The binder covers a patch on a cadherin domain of human Cadherin-23 where a largely hydrophobic loop lies beside strands bearing charged side chains. The binder is a nanobody, and residues are numbered sequentially along each chain rather than by an antibody scheme.

Target sequence: NSSEYSVAITELAQVGFALPLFIQVVDKDENLGLNSMFEVYLVGNNSHHFIISPTSVQGKADIRIRVAIPLDYETVDRYDFDLFANESVPDHVGYAKVKITLINENDNRPIF

Starting design: QVQLQESGGGLVQPGGSLRLSCIASGRLSGIVAMGWFRQVPGKERTFVSGIVVDNDSPYYVNSVKGRFTISRDRAKNTVYLQMNSLKPEDTAVYYCAAADQYEDSNYWGQGTQVTVSS

Folding the sequences together gives this model.
Amino acid sequence: NSSEYSVAITELAQVGFALPLFIQVVDKDENLGLNSMFEVYLVGNNSHHFIISPTSVQGKADIRIRVAIPLDYETVDRYDFDLFANESVPDHVGYAKVKITLINENDNRPIF
Amino acid sequence: QVQLQESGGGLVQPGGSLRLSCIASGRLSGIVAMGWFRQVPGKERTFVSGIVVDNDSPYYVNSVKGRFTISRDRAKNTVYLQMNSLKPEDTAVYYCAAADQYEDSNYWGQGTQVTVSS
């Protein structure tokens, strides 16, 4: 039910690491929901750096976003994705923004 | 398995404050986030606030930013939600939640009632 999710994670997060986010998809048309299916997906630059599960949902599900490849702050330091939940009945599309910021492990460099 | 126990709910006047607590027990090594949801009767639970276990970075739904503060006591495995400037629309059952990196479903507590009424 939230329209935006933001989180900061270390660039050292391992492949498979679940983002520390609480994302739920819920079908509000529960009276007709026995055949209602959502397709859930991320859109945005570098979305292949992460994998989302489940991608096919009936009724309600907790959504996990996991690291899919080794992350590198020097290459990409933030991600800005659109998360869609698209019903098989086409009059309903859920939407949220997902923002992920990487923490650079060199932040503690000495200063003169 | 993870068990979550909430406390601290109650009745408060508009503009008042409450502090919710959630004690976590069991196998906690896989938990990546803890947080709070709330539920009004007849509606689905909605996200309120979360905290990243590794670095205690908090995050909030927009409607509570500036009013609610999530924090954690690592030694007690306890997560707190300090709720200030409470409004009638904050009335709900508040549930503690935990996300495990190895499980697809969240863990949930039993809920604690918060009522904001004059």
């Amino acid at each position: 039910n939230s329209s935006e999710y933001s989180v900061a994670i270390t660039e050292l997060a391992q492949v498979g690491f679940a983002l520390p986010l609480f994302i739920q998809v819920v079908d509000k048309d529960e009276n007709l929901g026995l055949n209602s299916m959502f397709e859930v997906y991320l859109v945005g630059n570098n979305s292949h750096h992460f994998i989302i599960s489940p991608t096919s949902v009936q009724g309600k599900a907790d959504i996990r976003i996991r690291v899919a490849i080794p992350l590198d702050y020097e290459t990409v330091d933030r991600y800005d994705f659109d998360l869609f939940a698209n019903e098989s009945v086409p009059d309903h599309v859920g939407y949220a923004k997902v923002k992920i910021t990487l923490i650079n492990e060199n932040d503690n460099r000495p200063i003169f | 398995q993870v068990q979550l126990q909430e406390s601290g709910g109650g009745l408060v006047q508009p503009g008042g404050s409450l502090r919710l607590s959630c004690i976590a027990s069991g196998r906690l090594s896989g938990i990546v986030a803890m947080g709070w949801f709330r539920q009004v009767p007849g509606k689905e639970r909605t996200f309120v606030s979360g905290i990243v276990v590794d670095n205690d970075s908090p995050y909030y739904v927009n409607s509570v930013k500036g009013r609610f503060t999530i924090s954690r006591d690592r030694a007690k495995n306890t997560v707190y939600l300090q709720m200030n400037s409470l409004k009638p629309e904050d009335t709900a059952v508040y549930y503690c939640a935990a996300a495990d990196q190895y499980e697809d479903s969240n863990y949930w507590g039993q809920g604690t009632q918060v009522t904001v009424s004059s």

At the start, binder residues V32, A33, V52 and Y59 lie against the target loop spanning F17 to F22, while binder F37, F47, A97 and A99 gather around F22. The binder's third variable loop, CDR3, runs along the target strand carrying D62, R64 and R66. All structures and binding effects here come from computation, not experiment.

## Candidate 1

What is your call on V32Q + N55P: keep, cut or indifferent?

Result: Cut; predicted binding worsens greatly. Binder V32 rests against target F17 and P20, while binder N55 only grazes the target. The variant has no reliable modelled position. Glutamine may be too polar for this spot, or proline may distort CDR2, but their effects cannot be separated.

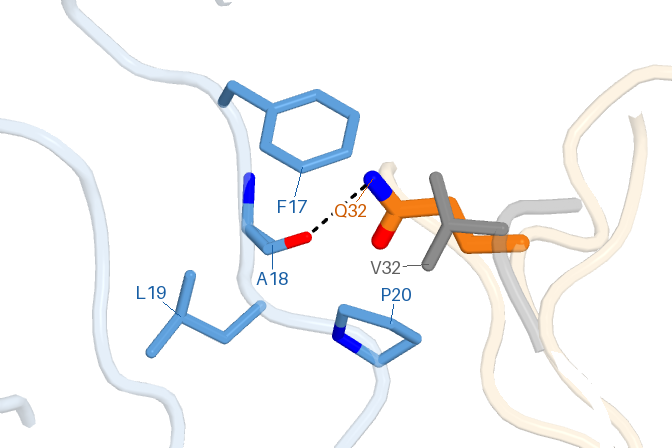
V32Q is shown near target F17 to P20, with the old side chain gray, the new one orange and target residues blue. Here and below, any dashes link polar atoms that lie close in one sampled model; the text goes by what most predictions agree on, which may be fewer bonds.

## Candidate 2

What verdict would you give A99K + D104E for binding the target?

Result: Neutral; predicted binding is about flat, and the pair is not kept. Binder K99 retains alanine's contact with target F22 and gains packing and a hydrogen bond to the L21 backbone, but brings positive charge near target R64. Binder E104 trades the salt bridge with target R66 for a backbone hydrogen bond to R64. Gains and losses may cancel.

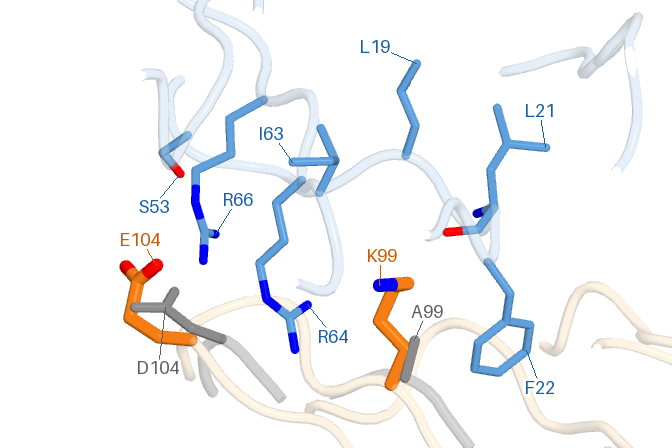
A99K + D104E is shown with target L21, F22, R64 and R66.

## Candidate 3

Does A33I + Y59S + D104E retain, exceed or fall short of the binding of the best design so far?

Result: It is predicted to fall far short. Binder A33 sits against target P20 and F22, binder Y59 touches L21 and hydrogen-bonds to the P20 backbone, and binder D104 pairs with R66. No dependable complex emerges after the change. Isoleucine may crowd the target loop, though no substitution is tested alone here.

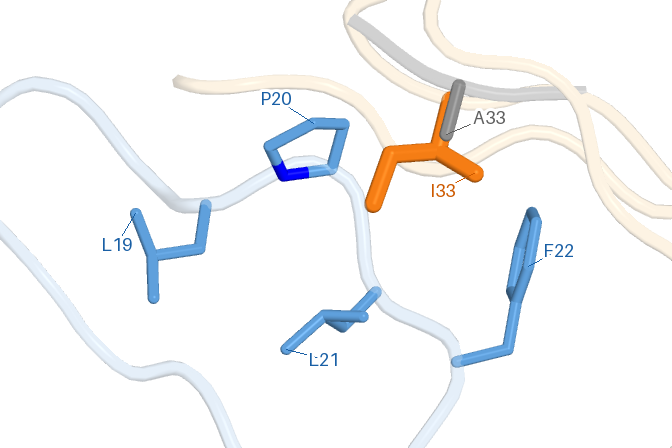
A33I is laid onto the earlier design's pose beside target P20 and F22.

## Candidate 4

Can S105H be regarded as beneficial for engaging the target?

Result: No, it is predicted to be inconsequential, and serine stays. With either residue, binder position 105 hydrogen-bonds to target R64 through its backbone. A main-chain bond needs no particular side chain, which probably explains the tolerance.

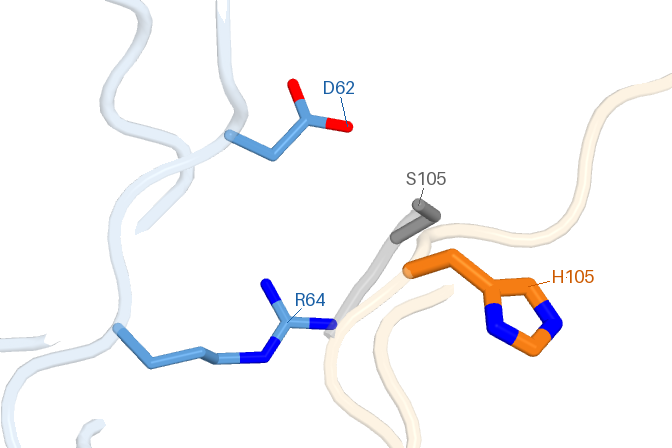
S105H is shown beside target D62 and R64.

## Candidate 5

Is complex formation favoured or disfavoured by D104L?

Result: Disfavoured in the prediction, so aspartate stays. Leucine cannot form the salt bridge that binder D104 makes with target R66, and the variant's placement is uncertain. Since glutamate is tolerated in candidate 2 without that bridge, an acidic side chain near the target's arginines may matter more than the exact pairing.

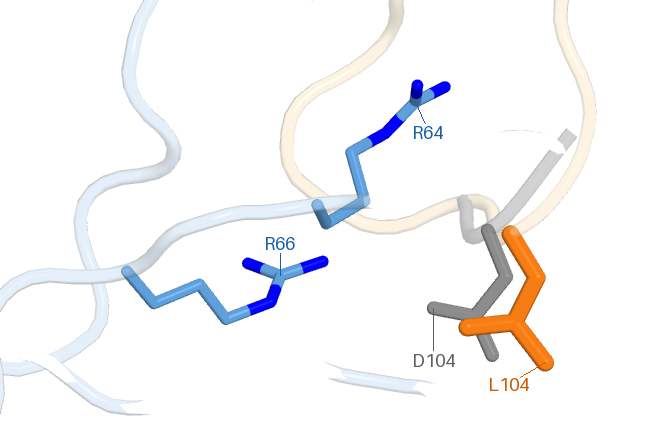
D104L is shown beside target R64 and R66.

## Candidate 6

Does S105K leave the target bound more firmly than the best design so far does?

Result: No, about as firmly in the model, and it is not adopted. The backbone hydrogen bond from binder position 105 to target R64 survives, as it does with histidine. Even a positive side chain seems acceptable here.

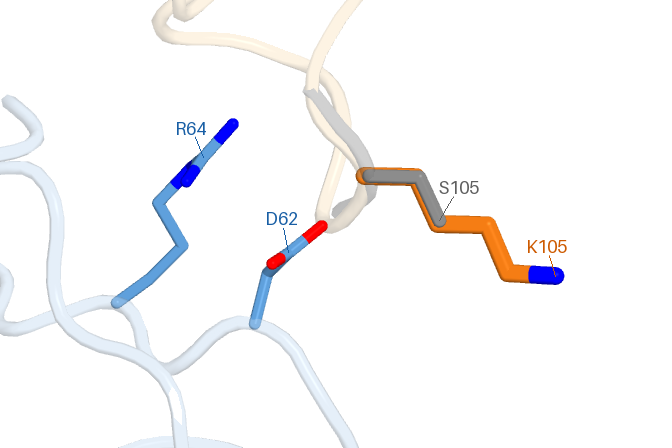
S105K is shown with target D62 and R64.

## Candidate 7

Keep, cut or indifferent: where does A98Y + S105D belong?

Result: Cut; computed binding worsens. Binder position 98 only brushes target F22, whether alanine or tyrosine. Binder D105 loses the backbone hydrogen bond to target R64 and hardly reaches that residue. Repulsion from nearby target D62 could be responsible, or the bulky tyrosine could shift CDR3.

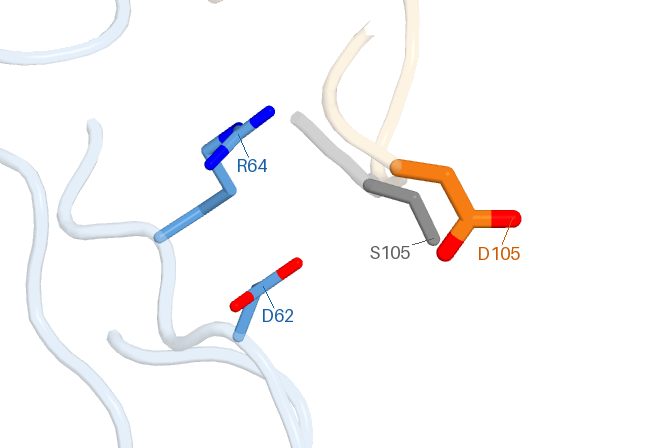
S105D is shown next to target D62 and R64.

## Candidate 8

How would you judge N55M for binding the target?

Result: Neutral; predicted binding is essentially level, so asparagine remains. Binder N55 skims target A8 and I103, whereas methionine settles against target I103. This added hydrophobic contact may be too peripheral to matter.

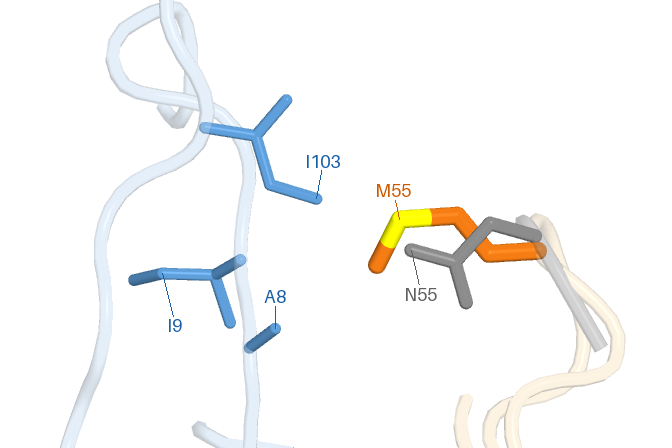
N55M is shown near target A8, I9 and I103.

## Candidate 9

Does A98V + A99I match, exceed or fall short of the best design so far?

Result: It exceeds it in predicted binding, and both substitutions are carried forward. Binder V98, like the alanine before it, scarcely meets target F22. At binder position 99, alanine reaches only F22, but isoleucine lies against target P20, L21, F22 and R64. It plausibly fills space between loop and strand without the charge that lysine brings. The contacts point to A99I, although it is not tested alone.

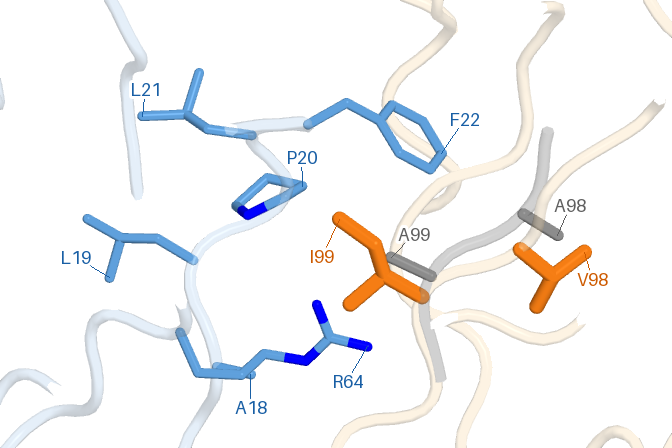
A98V + A99I is shown with target P20, L21, F22 and R64.

## Candidate 10

Is I99V + Y102Q + N106K beneficial for engaging the target?

Result: No, it is predicted to be highly detrimental and is dropped. Beforehand, binder N106 touches target F22 and hydrogen-bonds to D62 and R64, binder I99 spans loop and strand, and binder Y102 only grazes R66. The variant cannot be placed with confidence. Losing the asparagine's hydrogen bonds is a plausible cause, and the shorter valine may add to the loss.

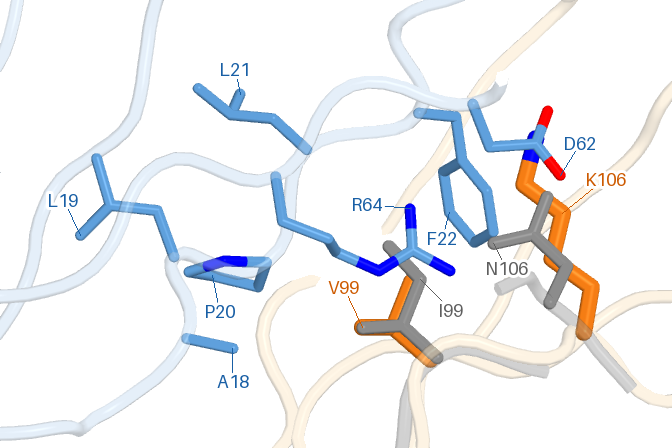
I99V and N106K are shown with target P20, F22, D62 and R64.

## Candidate 11

Does V52S + E103W + S105N favour or disfavour complex formation?

Result: It strongly disfavours it in the model and is set aside. In the best design so far, binder V52 contacts target P20, the binder E103 backbone bonds to target R64 and R66, and the binder S105 backbone bonds to R64. No convincing arrangement is found for the variant. Tryptophan may disturb the pairing along the strand, or serine may cover P20 poorly, but the cause is unresolved.

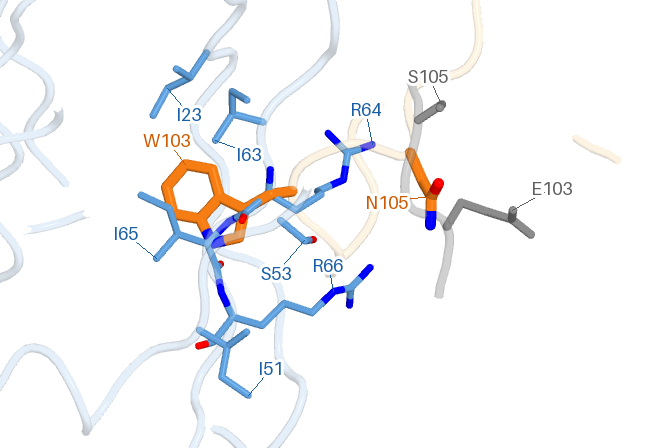
E103W and S105N are laid onto the earlier design's pose near target R64, I65 and R66.

## Candidate 12

Is the target held more firmly with A33F than by the best design so far?

Result: No, far less firmly by prediction, so alanine stays. The methyl group of binder A33 fits against target P20 and F22, and with phenylalanine there is no trustworthy binding geometry. The site probably lacks room for a large side chain, which also fits the loss in the candidate containing A33I.

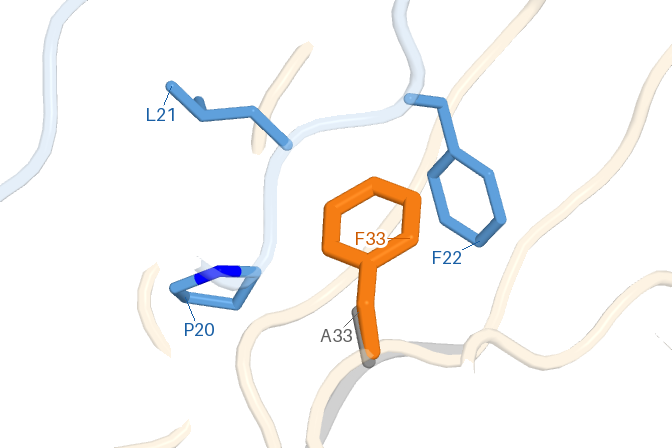
A33F is laid onto the earlier design's pose beside target P20, L21 and F22.

## Candidate 13

Would you keep Q101W + S105H, cut it or call it indifferent?

Result: Cut; expected binding drops sharply. Binder Q101 and S105 make backbone hydrogen bonds to target R66 and R64 respectively, and the variant has no clear docked position. S105H alone is neutral in an earlier design, so suspicion falls on tryptophan, whose large ring may not fit between the target loop and R66.

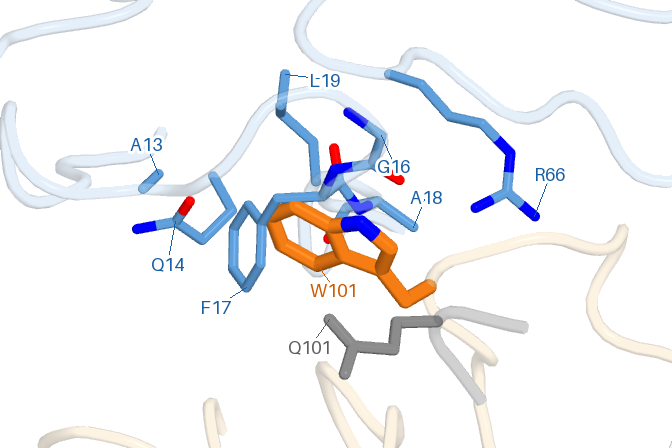
Q101W is laid onto the earlier design's pose near target F17, A18 and R66.

## Candidate 14

What is your verdict on V52I for binding the target?

Result: Very unfavourable; predicted binding falls steeply, and the change is discarded. Binder V52 rests on target P20, while the isoleucine variant yields no reliable complex. The contacts do not explain so large an effect from one added carbon, though the site may be sensitive to side-chain shape.

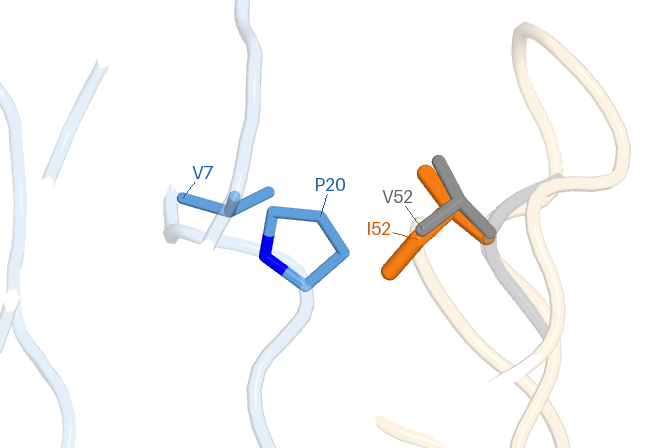
V52I is laid onto the earlier design's pose beside target V7 and P20.

## Candidate 15

Does Y59E retain, exceed or fall short of the binding of the best design so far?

Result: It is predicted to exceed it and is carried forward. Binder Y59 touches target L21 and hydrogen-bonds to the P20 backbone, yet glutamate makes no lasting contact with the target. The contacts therefore do not account for the gain, but they suggest that the tyrosine's interactions are dispensable.

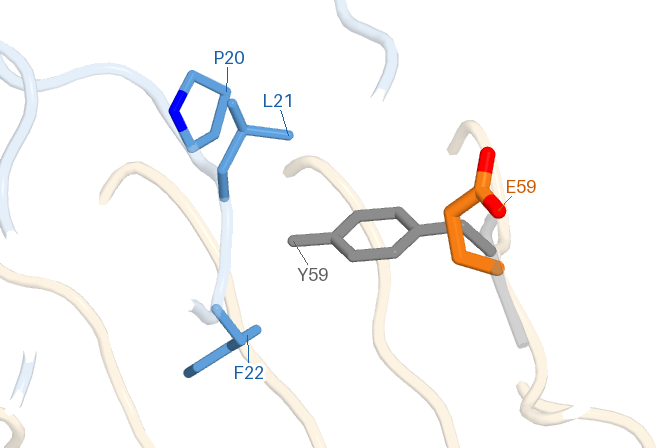
Y59E is shown beside target P20, L21 and F22.

## Candidate 16

Can V52N + Q101N + E103A be counted as beneficial for engaging the target?

Result: Yes, it is predicted to be beneficial, and all three substitutions are kept. Binder N52 still rests on target P20, and binder A103 preserves the backbone hydrogen bonds to target R64 and R66. Binder N101 keeps its backbone bond to R66 while gaining contact with target F17 and a hydrogen bond to the A18 backbone. The shorter amide may be better placed to meet the loop, but no single substitution can take the credit.

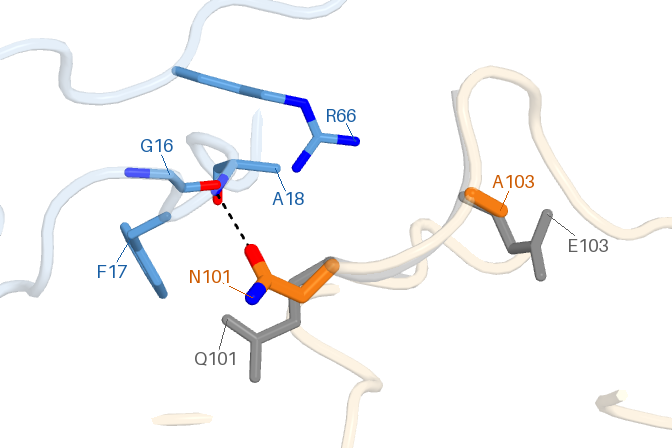
Q101N and E103A are shown with target F17, A18 and R66.

## What the target wants

The best design overall is candidate 16, which carries V52N + Y59E + A98V + A99I + Q101N + E103A. It is predicted to bind far better than the starting design, and its interface is modelled with confidence.

Final design: QVQLQESGGGLVQPGGSLRLSCIASGRLSGIVAMGWFRQVPGKERTFVSGINVDNDSPEYVNSVKGRFTISRDRAKNTVYLQMNSLKPEDTAVYYCAVIDNYADSNYWGQGTQVTVSS

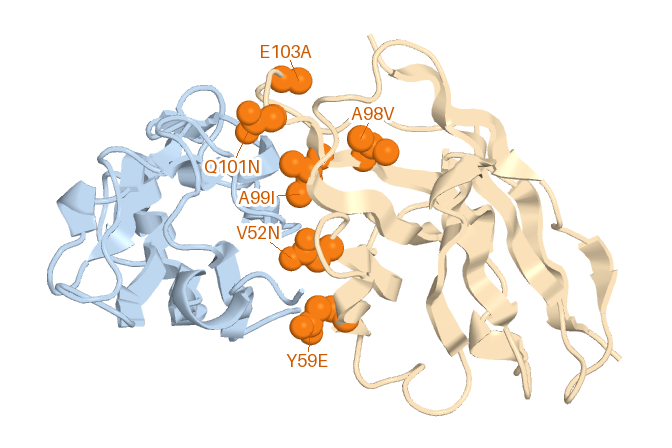
The whole final complex is shown with the target pale blue, the binder pale orange and side chains that differ from the start as orange spheres.

The predictions favour a close hydrophobic fit around target F17, P20 and F22, supplied by binder V32, A33, F37, F47, A97 and I99. Position 33 appears to need a small side chain, whereas position 99 has room for a larger aliphatic one. Position 52 is selective, accepting valine or, in combination, asparagine, but not isoleucine. Position 59 does better with glutamate than tyrosine, for reasons the contacts leave open.

Along the charged strand, the predictions favour backbone hydrogen bonds from binder positions 101, 103 and 105 to target R64 and R66. A compact amide suits 101, alanine suffices at 103, and serine, histidine or lysine serves at 105. The polar side chains to preserve are binder D104 beside target R66 and binder N106 beside target D62 and R64. Binder E44 also pairs with target K60, though no candidate tests it.

The predictions argue against bulk at binder position 33, leucine in place of the acid at 104, and probably tryptophan at 101. V32Q, E103W, S105D and N106K also call for caution, although each is seen only alongside other substitutions.